A lone methionine, lying in a helical stretch beside an aspartate and a glutamate, distinguished the binding site on the target, a copper amine oxidase-like N-terminal domain-containing protein from Brevibacillus.

The target sequence was: MSVTVDNKKLVQQVFAENDVTYVTLRELADILGVTIQWDDSTQTATLIQDNYNTLKIPVGGDRFVLNGQPIPVPAKAKLYNNTILVVPLRDVAEMLECHVFFAQNRGKKSIIVVPPAFEPQQP

The starting binder, a nanobody, was: QLQLVESGGGLVQAGGSMRLSCAASRNVDLYVVGWHRQAPGKQRELVAKIISKFIIYADSVKGRFTISRDNTKNTVYLQMNSLKVEDTAVYYCAARRRGGPRPYWGQGTQVTVSS

Computed backbone of the complex, before any changes:
């Protein structure tokens, strides 16, 4: 299994568990160009996607908060090896307005994430 | 190329209801669709949007407004209940294809709420 975001293959933690694909949040956010903030007191990552979305991801929480609105999630964010934040790829990518494709080629399964293009209008 | 045409605006008394429609020239299943509004002298603001299976409302309309879409008619709706004078604005439909470059906008429909 492979995961490609914006034509870049993820090389950090990528694994499937109970039909949920997990990826390293930092690698995903870096490729998408979103800012990560971490609040250690609440164990919550905040993704700031320019002026379009703010997504809060509490470790172990049954809800993510998208633009101030709590949304139930079936799969929780968690710490891999107690240090690396991994997240359910499809829900997080879709909340950030990405398009998620599944492909199979020569028996290899892959996930392709196409990010949104938030281009400001030129004066 | 995507064209969006809003309809359903007009004059309504406070406490009333109104339904806006946004007809799209093609299927918008793969689009982030939504409604924005602009009151006189104010910046355009998000009212509601649909991102895949997720629906987001501005705090000021939560519980009063409902966004939906009918993919068989390529139409996005905004049901507005318990209208307030503060809801007076030009309402714009917006759609941006997920993974695409920029939003398409309708030309807007005026909603005026009288006391």

Residues are numbered sequentially along each chain, not by an antibody scheme. All structures and binding effects were computed, and would need confirming by experiment.

The first round made the replacement Phe54Met in CDR2, where the phenylalanine lay against target Ile71, Asp91, Glu94 and Met95. The variant was predicted to be a weaker hit than the starting design. It could not be placed reliably, perhaps because a flexible chain covered this patch less well than a flat ring.

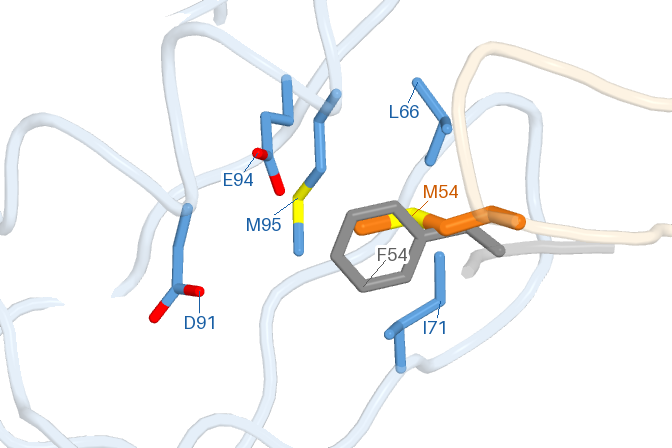
Phe54Met, with the old side chain gray, the new one orange and target residues, including Ile71 and Met95, blue. In every panel, a dashed line is a polar contact in that particular model; a bond that most other predictions lack is treated as absent in the text.

Phe54Ile exchanged the same ring for a branched aliphatic side chain. With isoleucine installed, the binder was expected to be inferior. Its position was also uncertain, suggesting that hydrophobicity alone was insufficient here.

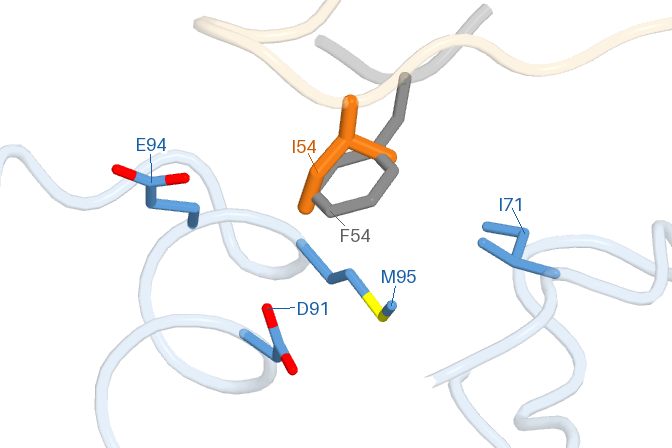
Phe54Ile beside target Ile71, Asp91, Glu94 and Met95.

The third round combined Lys53Arg, at a salt bridge to target Asp91, with Arg98Asp, at a CDR3 contact with target His99. Together they were estimated to weaken binding. No dependable complex emerged; a new carboxylate might have been repelled by this acidic surface, but the round did not separate the two effects.

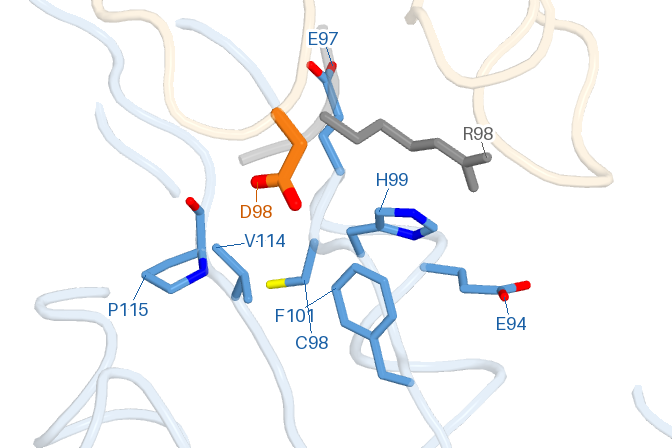
Arg98Asp, laid onto the earlier pose, near target Glu97, Cys98 and His99.

Val32Ile enlarged a CDR1 residue that only grazed target Glu97. All told, predicted binding was about the same. Isoleucine packed against Glu97 and the binder shifted, bringing its Ile56 onto target Ile71 but losing contacts with target Glu94, Gln69 and Leu66. Gains and losses apparently cancelled, and valine was retained.

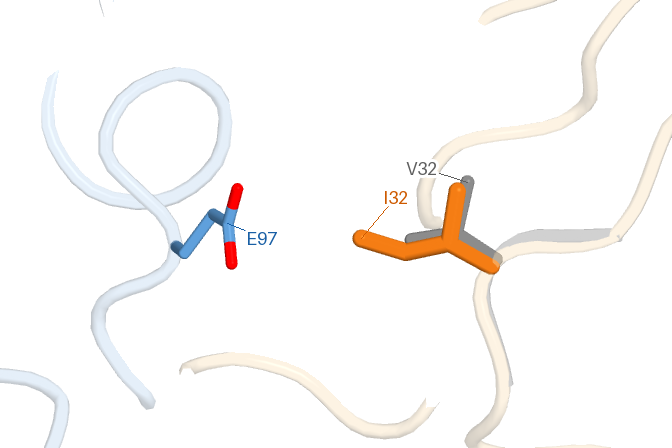
Val32Ile and target Glu97, with the old binder laid onto the new pose.

Ile56Leu moved the branch point of a CDR2 side chain resting on target Leu66 and Gln69. This binder was a stronger predicted hit and became the working design. Leucine kept the Gln69 contact, while in CDR3 Arg98 reached target Pro116 and the Gly99 backbone hydrogen-bonded to target Tyr52. The benefit may therefore have come from how the whole binder settled.

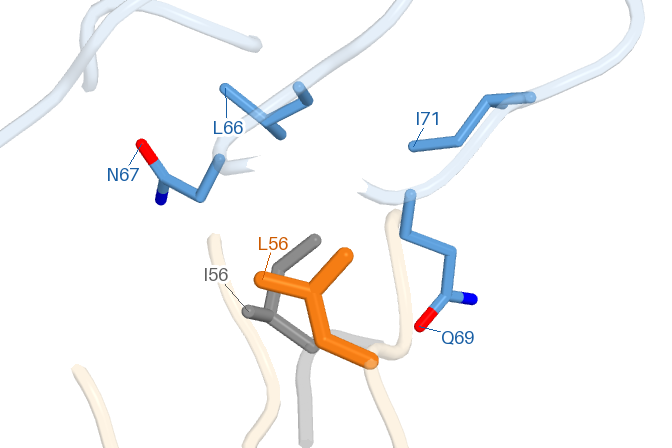
Ile56Leu among target Leu66, Asn67, Gln69 and Ile71.

Ser52Thr and Phe54Leu next altered a serine touching target Glu94 and the ring over target Ile71 and Met95. With both installed, the binder was modelled as far inferior to the working design. It had no clear placement. Loss of the ring was a plausible cause, although threonine could have contributed.

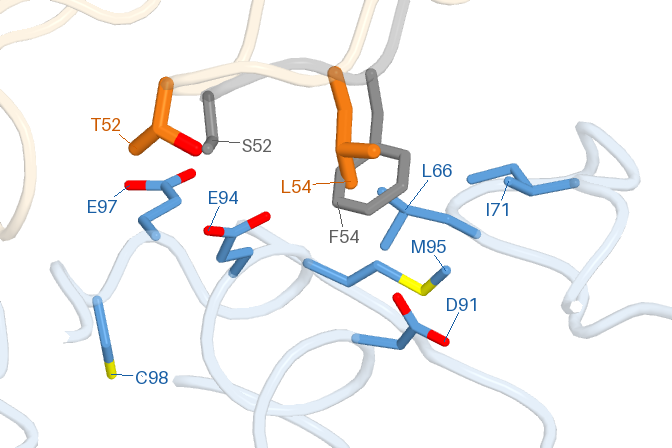
Ser52Thr and Phe54Leu near target Ile71, Glu94 and Met95.

Ser52Asp changed only the serine beside target Glu94. The prediction was that it greatly weakened binding. No reliable structure resulted, but repulsion between neighbouring carboxylates seemed likely, and the space may also have been too tight for either aspartate or threonine.

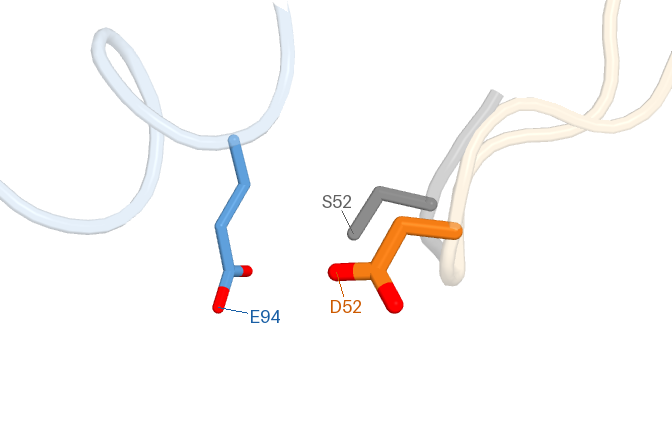
Ser52Asp beside target Glu94.

In CDR3, Arg97Lys replaced the salt-bridge partner of target Glu119. Overall, the variant was expected to bind much as before, and it was not kept. Lysine touched Glu119 without the bridge, and binder Arg98 left target Pro116, implying that this particular ion pair added little.

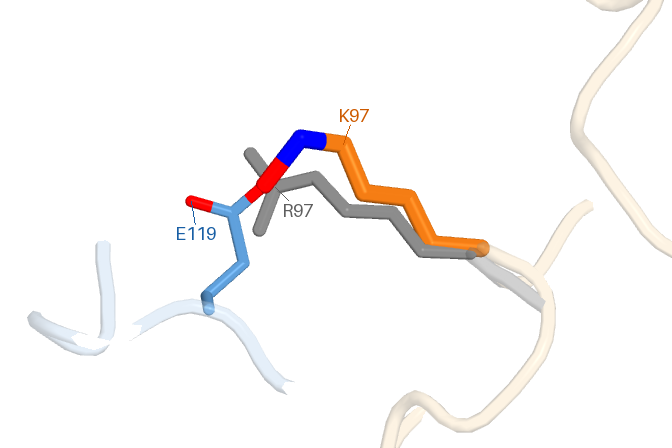
Arg97Lys beside target Glu119.

Arg96Met removed the adjacent CDR3 charge, which had paired with target Glu97. The result was a much weaker computed hit, with no trustworthy binding geometry. Since methionine preserves much of arginine's length, the missing charged group was the probable cause.

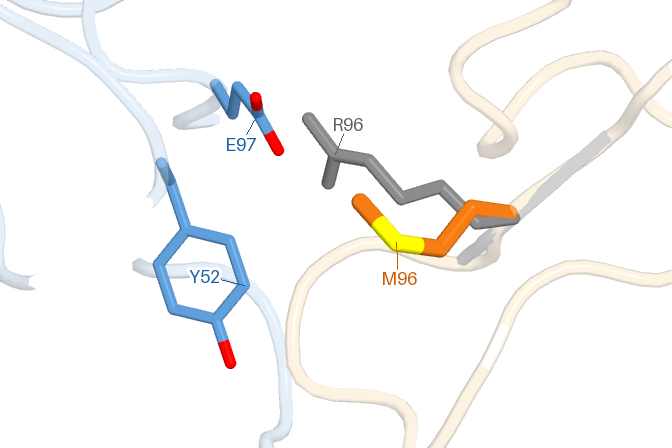
Arg96Met, laid onto the earlier pose, near target Tyr52 and Glu97.

The tenth round paired Phe54Ile, at the patch around target Met95, with Leu56Ala, at the contact with target Gln69. With these installed, the binder was predicted to be far inferior. Its orientation was unresolved; shrinking both side chains presumably stripped CDR2 of much of its packing surface.

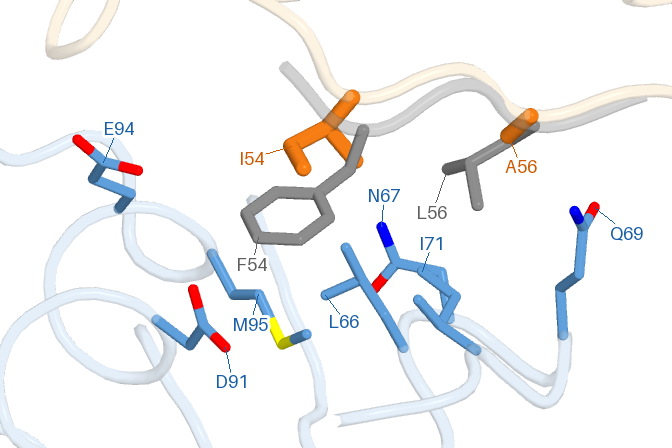
Phe54Ile and Leu56Ala, laid onto the earlier pose, near target Gln69, Ile71 and Met95.

Arg96Glu reversed the charge facing target Glu97, while Pro101Ala trimmed a CDR3 residue lying on target Gln121. The pair was estimated to weaken binding severely. No convincing complex formed, consistent with charge repulsion, though the alanine's share was unknown.

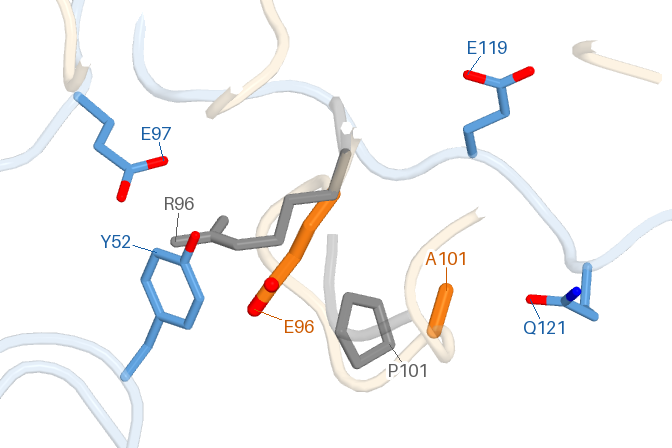
Arg96Glu and Pro101Ala with target Tyr52, Glu97, Glu119 and Gln121.

Leu56Tyr put an aromatic ring where leucine met target Gln69. All told, the variant bound far more weakly in the model. It found no settled position, possibly because tyrosine was too bulky to lie against the target's strands.

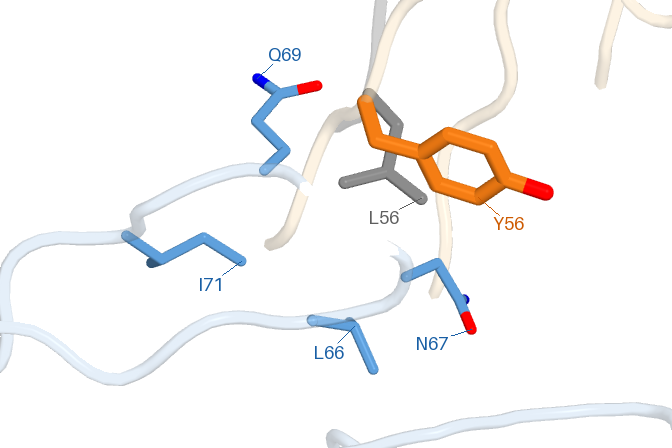
Leu56Tyr among target Leu66, Asn67, Gln69 and Ile71.

Val32Ile then recurred, in a design whose valine already packed against target Glu97. This time it gave a weaker predicted hit, and no dependable placement. An extra methyl group, tolerated when the contact was loose, may have crowded the closer one.

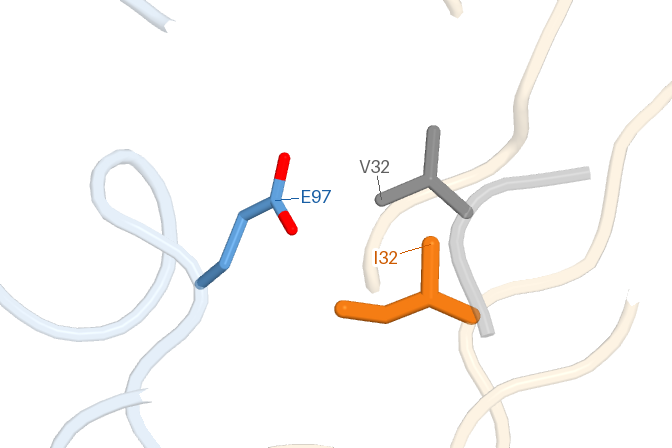
Val32Ile beside target Glu97.

Gly99Tyr added a side chain where the CDR3 backbone hydrogen-bonded to target Tyr52 and Glu97. With tyrosine installed, the binder was expected to be greatly inferior. The complex was poorly defined; glycine's small size or conformational freedom probably permitted the loop's close approach.

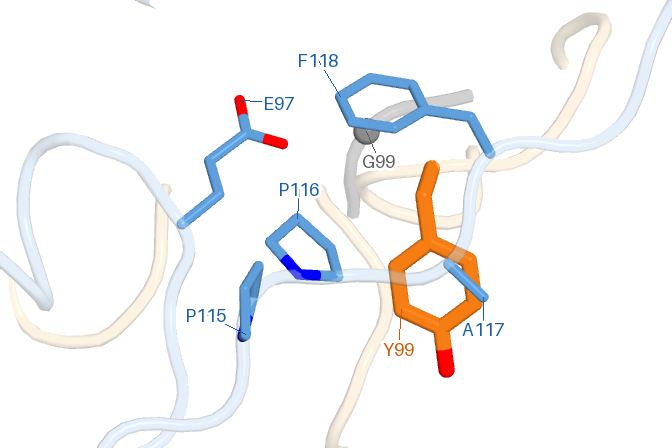
Gly99Tyr, laid onto the earlier pose, near target Glu97, Pro116 and Phe118.

Pro101Asn replaced the proline resting on target Gln121. It was predicted to strengthen binding and entered the working design. Asparagine lay against target Glu119 and made a backbone hydrogen bond to it, and binder Gly99 gained a main-chain bond with the same residue, although binder Arg98 lost target Pro116. Removing the proline ring frees a backbone amide and loosens the loop, which may have allowed this pairing.

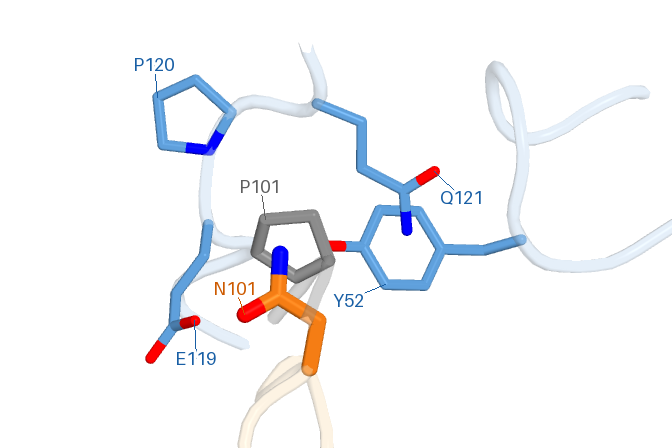
Pro101Asn with target Tyr52, Glu119, Pro120 and Gln121.

Arg96Glu was next made alone, at the salt bridge to target Glu97. The variant was computed to bind far more weakly and could not be positioned with confidence. Together with the methionine result, this pointed to a need for positive charge here.

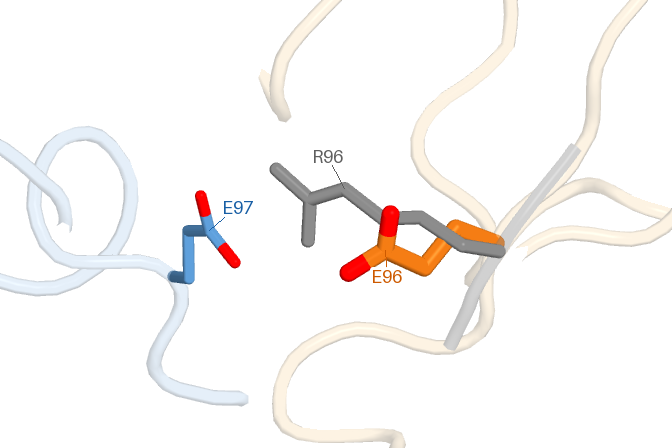
Arg96Glu, laid onto the earlier pose, beside target Glu97.

Lys53Ala truncated the CDR2 lysine that paired with target Asp91. This binder was a much weaker predicted hit. It lacked a well-defined binding mode, presumably because the salt bridge had helped hold CDR2 against the helix.

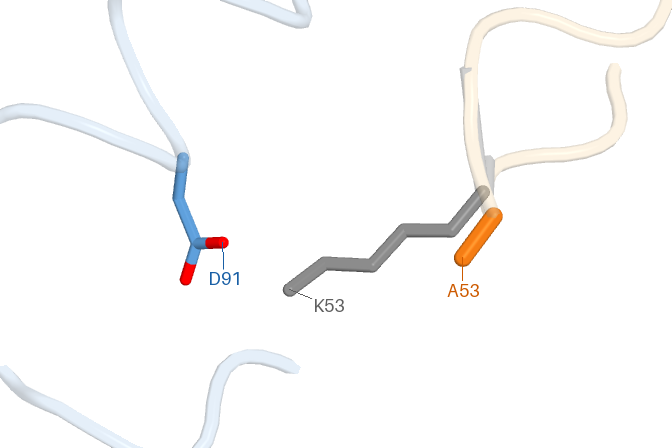
Lys53Ala beside target Asp91.

Lys53Arg, now on its own, changed the same partner of target Asp91. With arginine installed, the binder was modelled as superior, and the replacement was carried forward. Arginine bridged both Asp91 and Glu94 of the target, which apparently outweighed its proximity to target Arg90 and the loss of binder Ser52's hydrogen bond to Glu94. In hindsight, Arg98Asp was the likelier liability in the third round, although the background differed.

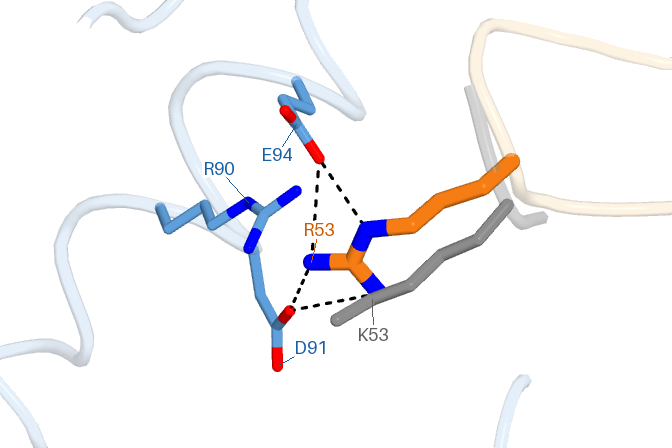
Lys53Arg with target Arg90, Asp91 and Glu94.

Val28Ile altered a CDR1 residue with no persistent target contact, and Ile55Pro a CDR2 residue whose backbone hydrogen-bonded to target Gln69. Together they were predicted to strengthen binding greatly, and both were kept. Ile28 still made no lasting contact, Pro55 only brushed target Gln69 and Ile71, and binder Arg96 gained packing against target Tyr52. These contacts hardly explained so large a gain. Proline may have stiffened CDR2, but neither replacement was tested alone.

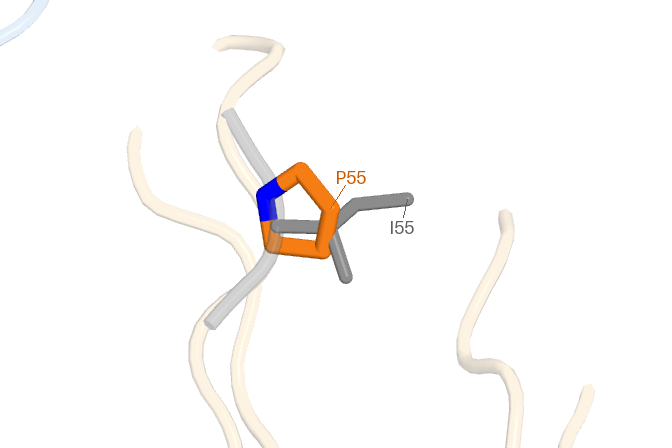
Ile55Pro, with no target residue near enough to be drawn.

The best design thus carried Val28Ile, Lys53Arg, Ile55Pro, Ile56Leu and Pro101Asn. Its interface was confidently modelled, and its predicted binding far exceeded that of the start.

Its sequence was: QLQLVESGGGLVQAGGSMRLSCAASRNIDLYVVGWHRQAPGKQRELVAKIISRFPLYADSVKGRFTISRDNTKNTVYLQMNSLKVEDTAVYYCAARRRGGNRPYWGQGTQVTVSS

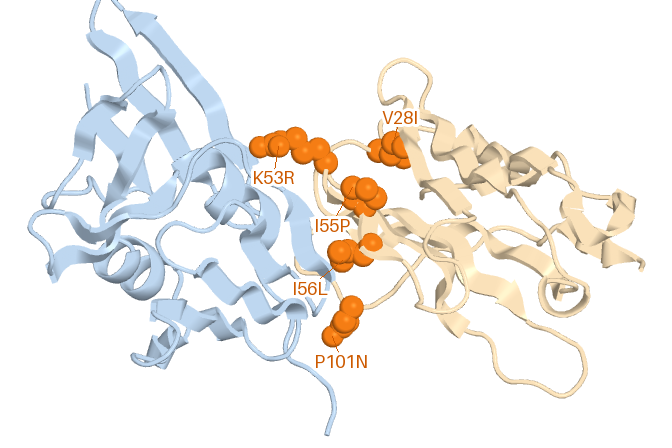
The final complex, with the target pale blue, the binder pale orange and the side chains that differ from the start as orange spheres.

Taken together, the predictions favored a binder that met this acidic site with well-placed positive charges: arginine at position 53 for target Asp91 and Glu94, and arginine at 96 for target Glu97. They favored phenylalanine at binder position 54 over target Ile71 and Met95, and a medium-sized leucine at 56 against target Leu66 and Gln69. Where the binder approached closely, its small Val32, Ser52 and Gly99 were preferred, with Asn101 supporting backbone bonds around target Glu119; binder Ile28 and Pro55 were supported only as a pair. The predictions argued against adding acidic side chains at the interface, neutralizing positions 53 or 96, giving up the ring at 54, and introducing bulky aromatics at 56 or 99.